The surface that this nanobody covered on its target, a ferredoxin from an unclassified Streptomyces, combined a small, largely uncharged loop with the short helix after it and a second, acidic helix ending near a proline. The target's C-terminal tail lay at one edge.

Target sequence: MVWQVSVDRKLCLGSGICAALAPELFEMSEERSRVRHGETAPDETVLDAAESCPALAISVKDGTRTVGPRP

Starting nanobody sequence: QVQLVESGGGLAKPGGSLRLSCVATGTLSNVKAKGWYRQAPGKDRELVAEIFSDGGIRYADSVKGRFTISRDDAKNAVYLQMSDLKSEDTAVYYCNIISRNRPGGHYYPTNYWGQGTRVTVSS

Predicted complex (target, then binder):
Amino acid sequence: MVWQVSVDRKLCLGSGICAALAPELFEMSEERSRVRHGETAPDETVLDAAESCPALAISVKDGTRTVGPRP
Amino acid sequence: QVQLVESGGGLAKPGGSLRLSCVATGTLSNVKAKGWYRQAPGKDRELVAEIFSDGGIRYADSVKGRFTISRDDAKNAVYLQMSDLKSEDTAVYYCNIISRNRPGGHYYPTNYWGQGTRVTVSS
């Protein structure tokens, strides 16, 4: 099972919390978050990053289904 | 219910200083980060400074060496000391606290935002 992870650069505020929580998946470049790799195995840490993002700029999907941030 | 109360904004001359304060009412648990963001007229909101729970600090490039973030965990507070103010620092400054509350044994991240405090730097 593979999750797709993306960052909406228009929404990103440059917090860096995602890179602090999940440095293997997110990096800060030009004061914005970007994904190092667009796919990951299911992992609570990536959901934590998506849910902690102050702009809610991170999306986690399993195919067409949204997995995070959880409501 | 948590609310963030900001203070310390106002009018300053170039080269001047201001100190912003943000105090949370209510109970915060599992705080992950506290920070300051700003939004200048006609621009998007952007990070100014953030202090993470492990003590790590991040500043926007435009404020490094001029602004200092600090926190007081006993008061649920975060502060921004602004020095050597410039006209481009004119903006509404917003406090943000990222917390993971556990009401009822279940937890979820919560972003708290202040109402904003205006800073104007002009001659």

Residues are numbered sequentially along each chain, without an antibody numbering scheme. All structures and outcomes were computed, and none was confirmed by experiment.

At the start, the binder's framework residues Tyr37, Arg45, Leu47 and Trp113 gathered around target Leu13. CDR2 covered the target from Gly14 to Ala20, while CDR1 and CDR3 reached the acidic helix at Asp48. Each candidate was built from the best design so far, the incumbent, and compared with it. Mutated residues always belong to the binder.

The first candidate changed Glu50 to Tyr in CDR2, where the glutamate lay against target Ser15 and hydrogen-bonded to it. Computed binding went down sharply, and no reliable pose emerged. A bulky ring probably could not replace a carboxylate fitted to the serine.

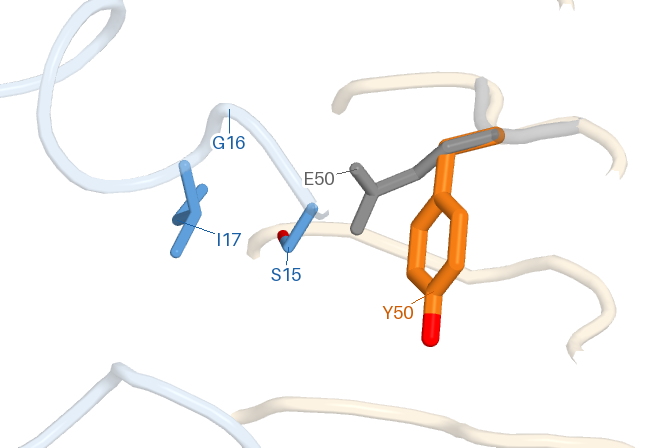
Glu50 to Tyr beside target Ser15, Gly16 and Ile17, with the old side chain gray, the new one orange and target residues blue. In every panel, a dashed line is a polar contact in that particular model; the text counts only contacts that most of the models share.

Phe52 to Leu altered the CDR2 ring that rested on target Gly16, Ile17 and Ala20. Predicted affinity decreased, and the complex could not be modelled with confidence. Glycine and alanine leave a shallow surface, which a broad ring may cover better than a branched chain.

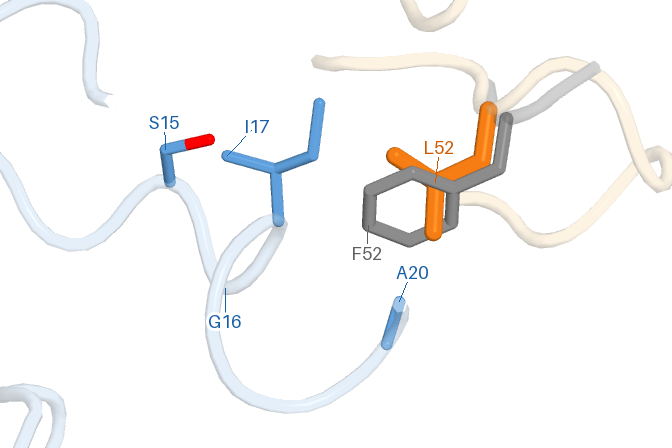
Phe52 to Leu near target Gly16, Ile17 and Ala20.

The next candidate combined Asn101 to Val and Tyr108 to Arg, at CDR3 positions with no consistent target contact. It was predicted to bind more tightly and became the incumbent. Val101 made no steady contact, but Arg108 lay against target Arg70. Binder Lys32 gained a hydrogen bond to target Ser52, binder Arg100 no longer sat near the like charge of Arg70, and binder Asn111 lost its bond to the target's Cys53 backbone. The loop may have settled differently, though this comparison could not separate the two mutations.

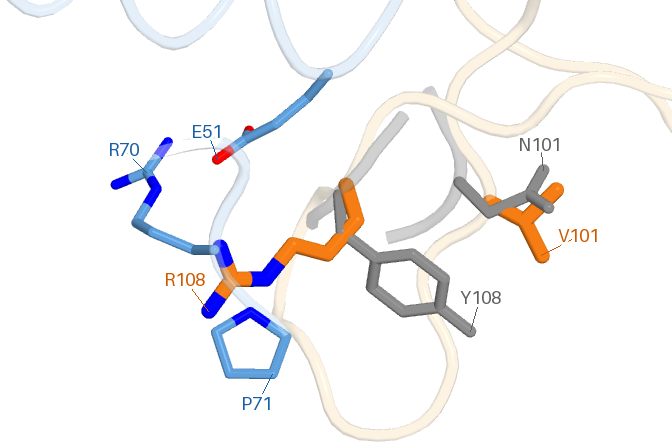
Tyr108 to Arg and Asn101 to Val, with target Glu51, Arg70 and Pro71.

Phe52 to Val returned to the ring over target Gly16, Ile17 and Ala20. This candidate came out far behind in the prediction, with no dependable pose. Valine is smaller still than leucine, and the two results suggested that hydrophobicity without enough reach or area was insufficient here.

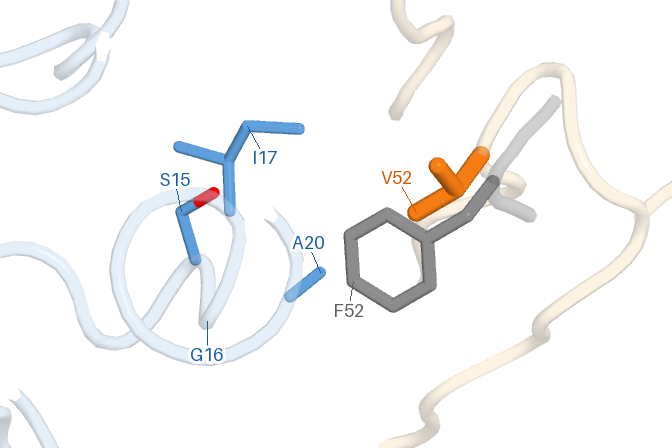
Phe52 to Val beside target Gly16, Ile17 and Ala20.

Ala33 to Leu in CDR1 was paired with Asn111 to Glu in CDR3. The alanine grazed target Ile17, while the asparagine hydrogen-bonded to the backbone of target Ser52 and rested on Pro54. The pair was predicted to be strongly deleterious, and its placement was uncertain. Crowding by leucine or the added negative charge could each have been responsible.

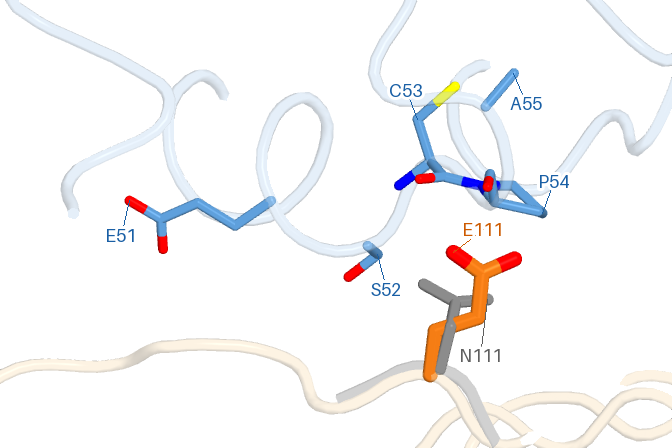
Asn111 to Glu, one of the two mutations, near target Ser52, Cys53 and Pro54.

Ile98 to Met changed a CDR3 residue nestled against target Ile17, Ser52 and Pro54. Computed binding went down steeply. Methionine kept Ile17 and Ser52 but missed Pro54. Binder Arg58 gained a bond to the target's Ser15 backbone, but binder Lys32 lost its links to Asp48 and Ser52, and Phe52 left Ala20. The compact, branched isoleucine probably seated the surrounding loops better than a flexible chain did.

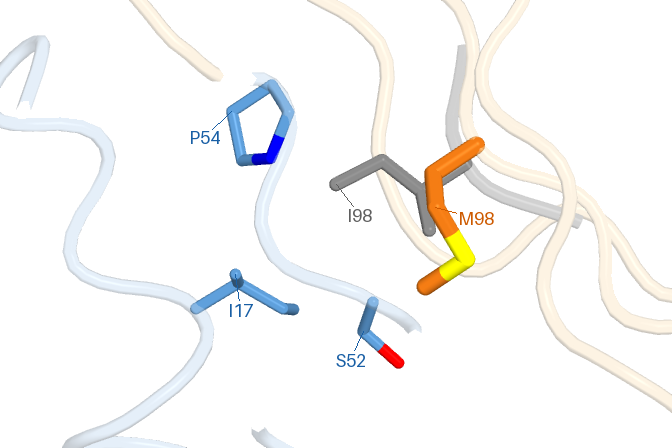
Ile98 to Met among target Ile17, Ser52 and Pro54.

Pro109 to Ile replaced a CDR3 proline lying on target Glu51 and Ser52. The candidate was predicted to bind much more weakly. Isoleucine retained both contacts and also reached target Asp48, while binder Lys32 lost its salt bridge to Asp48 and its bond to Ser52. Proline's restraint on the backbone may have mattered more than extra contact.

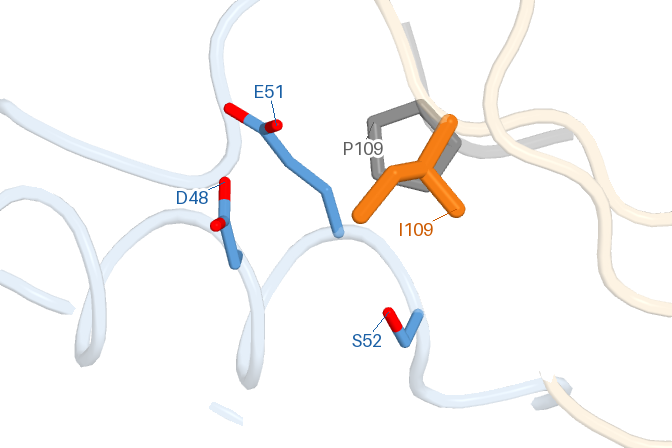
Pro109 to Ile against target Asp48, Glu51 and Ser52.

Arg108 to Tyr and Pro109 to Ala were then made together, removing the arginine that touched target Arg70 and the proline on Glu51 and Ser52. Predicted affinity decreased. Alanine kept the proline's contacts, but tyrosine only brushed target Glu51, Arg70 and Pro71. Binder Arg100 was again close to Arg70, and Lys32 lost its bond to Ser52. A looser loop or the missing positive charge might explain the result.

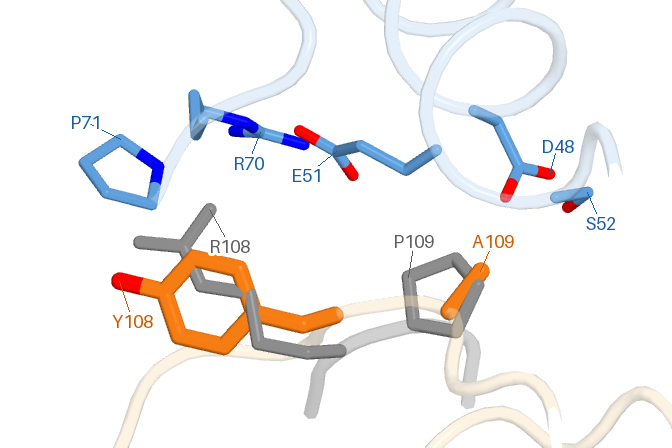
Arg108 to Tyr and Pro109 to Ala, with target Asp48, Glu51, Ser52, Arg70 and Pro71.

Pro103 to Arg altered a CDR3 position that had no lasting contact with the target. Computed binding went up, and this became the incumbent. The arginine made no steady contact either, and binder Lys32 lost its bond to target Ser52, so the contacts did not explain the gain. A change in loop shape or a long-range attraction to the acidic target was possible.

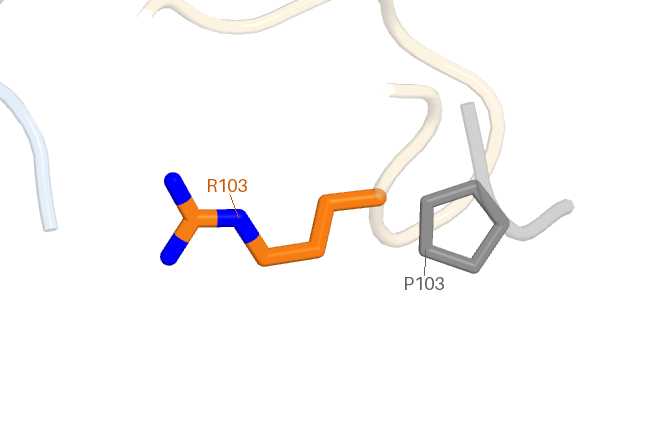
Pro103 to Arg, with no target residue close enough to be drawn.

Arg108 to Tyr was next tested alone. In this incumbent the arginine hydrogen-bonded to the backbone of target Pro71. The reversion came out far behind in the prediction, and tyrosine held no steady contact. This isolated the value of Arg108, whose long, positive side chain probably suited the region between the acidic helix and the tail.

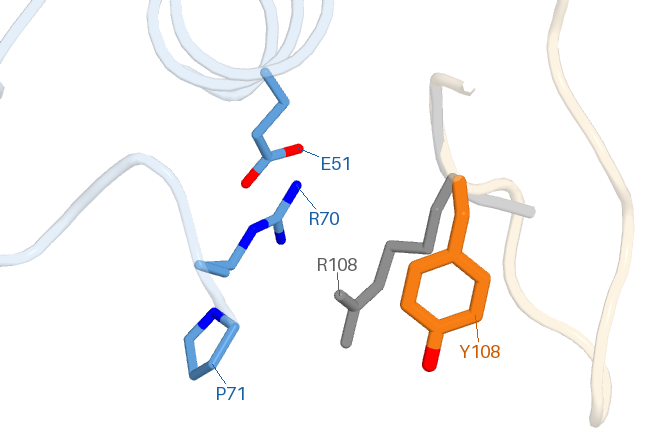
Arg108 to Tyr near target Glu51, Arg70 and Pro71.

Glu50 to Asp came with Arg100 to His. The glutamate hydrogen-bonded to target Ser15, and the CDR3 arginine formed a salt bridge with target Asp48. Predicted affinity decreased greatly. Aspartate still touched Ser15 but made no hydrogen bond, and histidine only skimmed Asp48 and Ser52. Both replacements are shorter, and histidine is usually uncharged, so either lost interaction could have contributed.

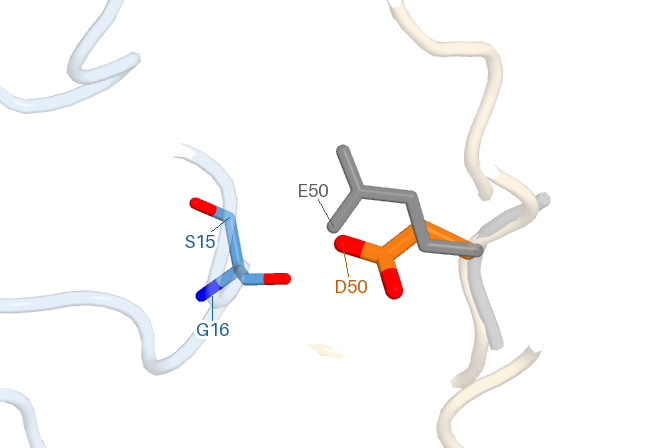
Glu50 to Asp, one of the two mutations, beside target Ser15 and Gly16.

Asn111 to Asp changed the amide that bonded to the target's Ser52 backbone and lay on Pro54. It was predicted to be severely deleterious, and no trustworthy pose was found. Aspartate has almost the same shape but cannot donate a hydrogen bond. Its charge was probably also unwelcome among the carbonyl oxygens at the end of an acidic helix.

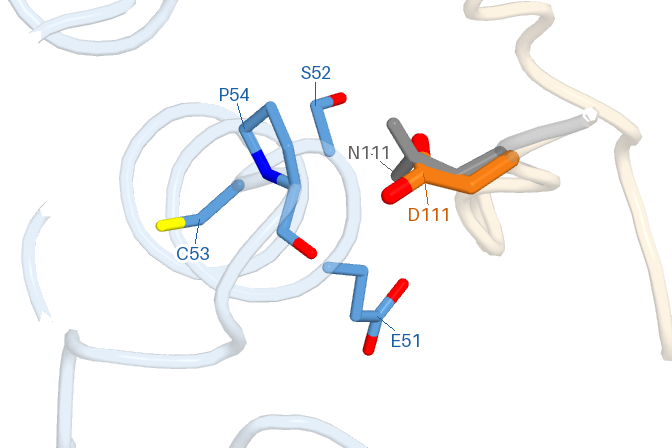
Asn111 to Asp near target Glu51, Ser52, Cys53 and Pro54.

Asn111 to Glu, now on its own, replaced the same contacts with target Ser52 and Pro54. Computed binding again went down sharply, without a convincing pose. A longer acid apparently shared aspartate's difficulty. It could have accounted for the earlier result with Leu33, whose own effect remained unknown.

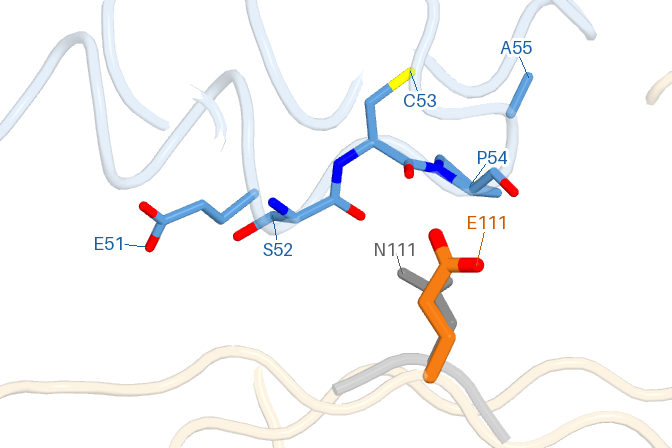
Asn111 to Glu beside the target stretch from Glu51 to Ala55.

Arg58 to Phe in CDR2 accompanied Asn111 to Gln. The arginine bonded to the backbone of target Gly14 and Ser15 and lay on Met28, while the asparagine held Ser52 and Pro54. The candidate was predicted to bind far more weakly, and its pose was unresolved. Phenylalanine cannot make the arginine's hydrogen bonds, and glutamine may have carried its amide too far, but neither effect was isolated.

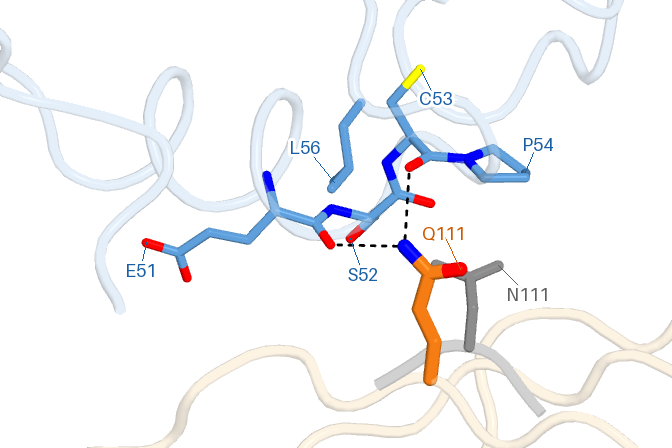
Asn111 to Gln, one of the two mutations, near target Ser52, Pro54 and Leu56.

Lys32 to Leu changed a CDR1 residue that had begun in a salt bridge with target Asp48 but by now only grazed Ile17. Predicted affinity increased, and the candidate became the incumbent. Leucine touched Ile17 just as lightly, so no new contact accounted for the gain. Removing a charge that no longer had a partner may have helped beside this hydrophobic residue.

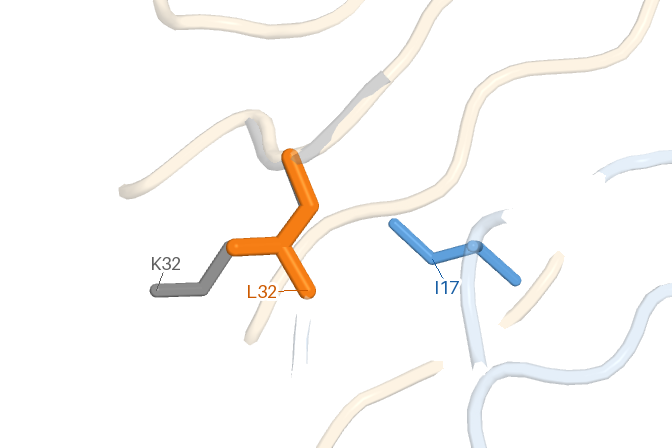
Lys32 to Leu next to target Ile17.

Glu50 to Pro and Arg58 to Pro both fell in CDR2. The glutamate bonded to target Ser15, and the arginine bonded to that residue's backbone and covered Met28. The pair came out well behind in the prediction. Both prolines made only glancing contact with Ser15. Binder Asn111 gained a bond to the target's Glu51 backbone, but framework Arg45 left Leu13, and Leu47 lost its backbone bond to Leu13 and its contact with Gly14. The prolines probably distorted the binder's strands as well as removing polar groups.

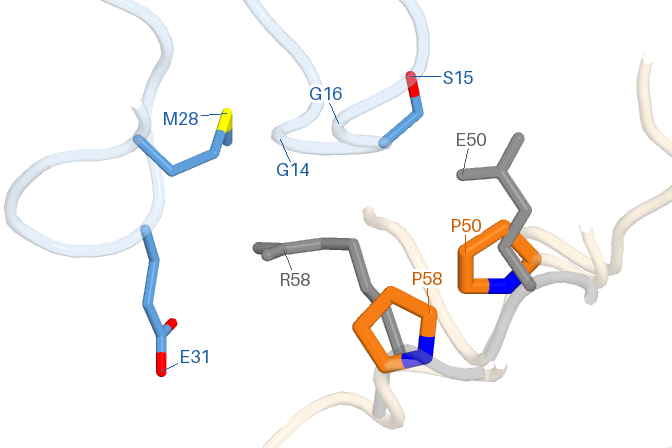
Glu50 to Pro and Arg58 to Pro, with target Gly14, Ser15, Gly16, Met28 and Glu31.

Ile98 to Asn was combined with Asn111 to Arg. The isoleucine lay on target Ile17 and Ser52, and the asparagine bonded to the backbone of Ser52 and Cys53 beside Pro54. Computed binding went down by a wide margin. Asn98 kept the isoleucine's contacts and added a bond to the Ser52 backbone. Arg111 bonded to the Glu51 backbone instead and spread over Ser52, Pro54 and Leu56, while binder Arg58 lost its bond to Ser15. The added contacts perhaps could not offset a polar group against Ile17 or an oversized residue at the helix end.

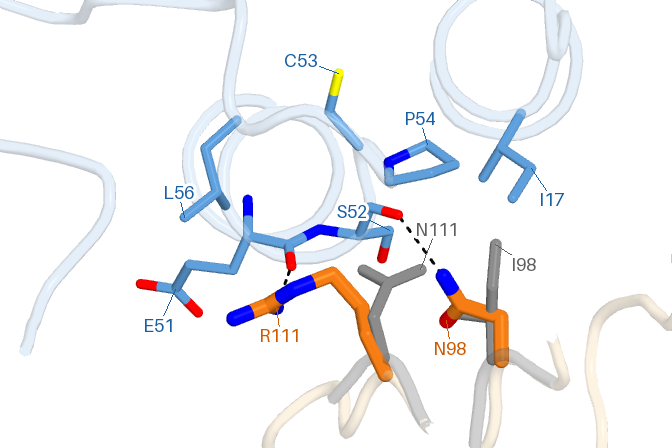
Ile98 to Asn and Asn111 to Arg, with target Ile17, Glu51, Ser52, Pro54 and Leu56.

Another candidate joined Ile98 to His with Arg108 to Ser. The isoleucine touched target Ile17 and Ser52. The arginine now formed a salt bridge with target Glu51, lay against Arg70 despite their like charges, and bonded to the Pro71 backbone. Predicted affinity decreased greatly, and no pose could be assigned confidently. Histidine may have fitted poorly, and serine was probably too short to replace the arginine, though their shares of the loss were unknown.

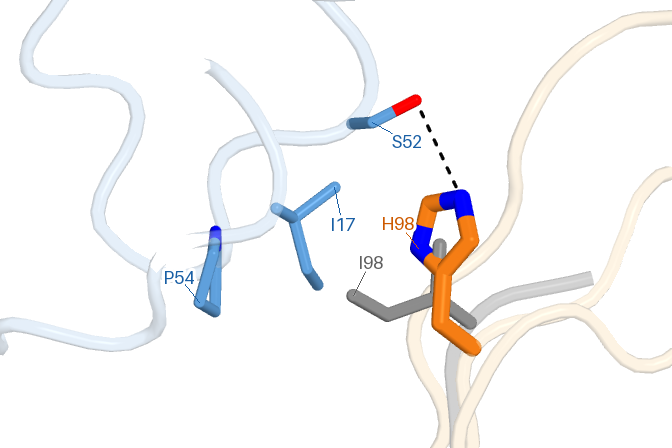
Ile98 to His, one of the two mutations, near target Ile17, Ser52 and Pro54.

The best design overall carried Lys32 to Leu, Asn101 to Val, Pro103 to Arg and Tyr108 to Arg. It was predicted to bind much more tightly than the starting nanobody, with a confidently modelled interface.

Final sequence: QVQLVESGGGLAKPGGSLRLSCVATGTLSNVLAKGWYRQAPGKDRELVAEIFSDGGIRYADSVKGRFTISRDDAKNAVYLQMSDLKSEDTAVYYCNIISRVRRGGHYRPTNYWGQGTRVTVSS

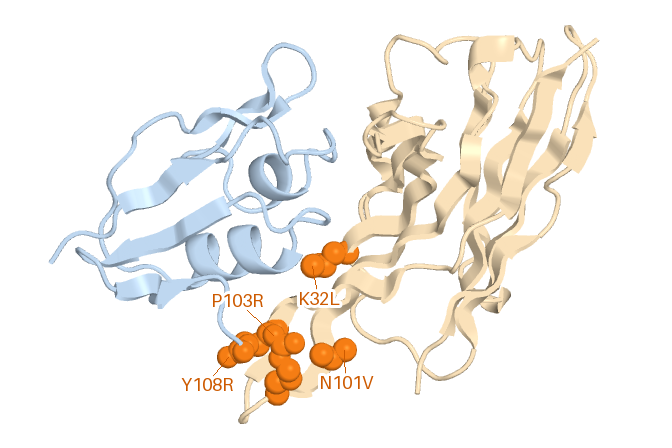
The final complex, with the target pale blue, the binder pale orange and the side chains that differ from the start as orange spheres.

Taken together, the predictions favored keeping the interface core and adjusting its edges. The binder's framework enclosed target Leu13, with Tyr37 and Trp113 also on Pro54, although these residues were never varied. The target's Gly14 to Ile17 stretch was best served by a glutamate at binder position 50 that reached Ser15, a broad ring at 52 and a branched hydrophobe, isoleucine, at 98. The end of the acidic helix suited a short, neutral hydrogen-bond donor, Asn111, with the rigid Pro109 nearby. Arg108 was favored toward target Glu51 and the tail. Arg100 at target Asp48 and Arg58 at Ser15 and Met28 also appeared worth keeping, though both were changed only in pairs. At the margins, leucine was preferred to an unpaired lysine at 32, and arginine to proline at 103.

The predictions disfavored acids at 111, smaller aliphatic residues at 52, tyrosine at 50 or 108, methionine at 98, isoleucine at 109 and the pair of prolines in CDR2. Additional contacts were no guarantee of tighter computed binding when they displaced well-fitted ones.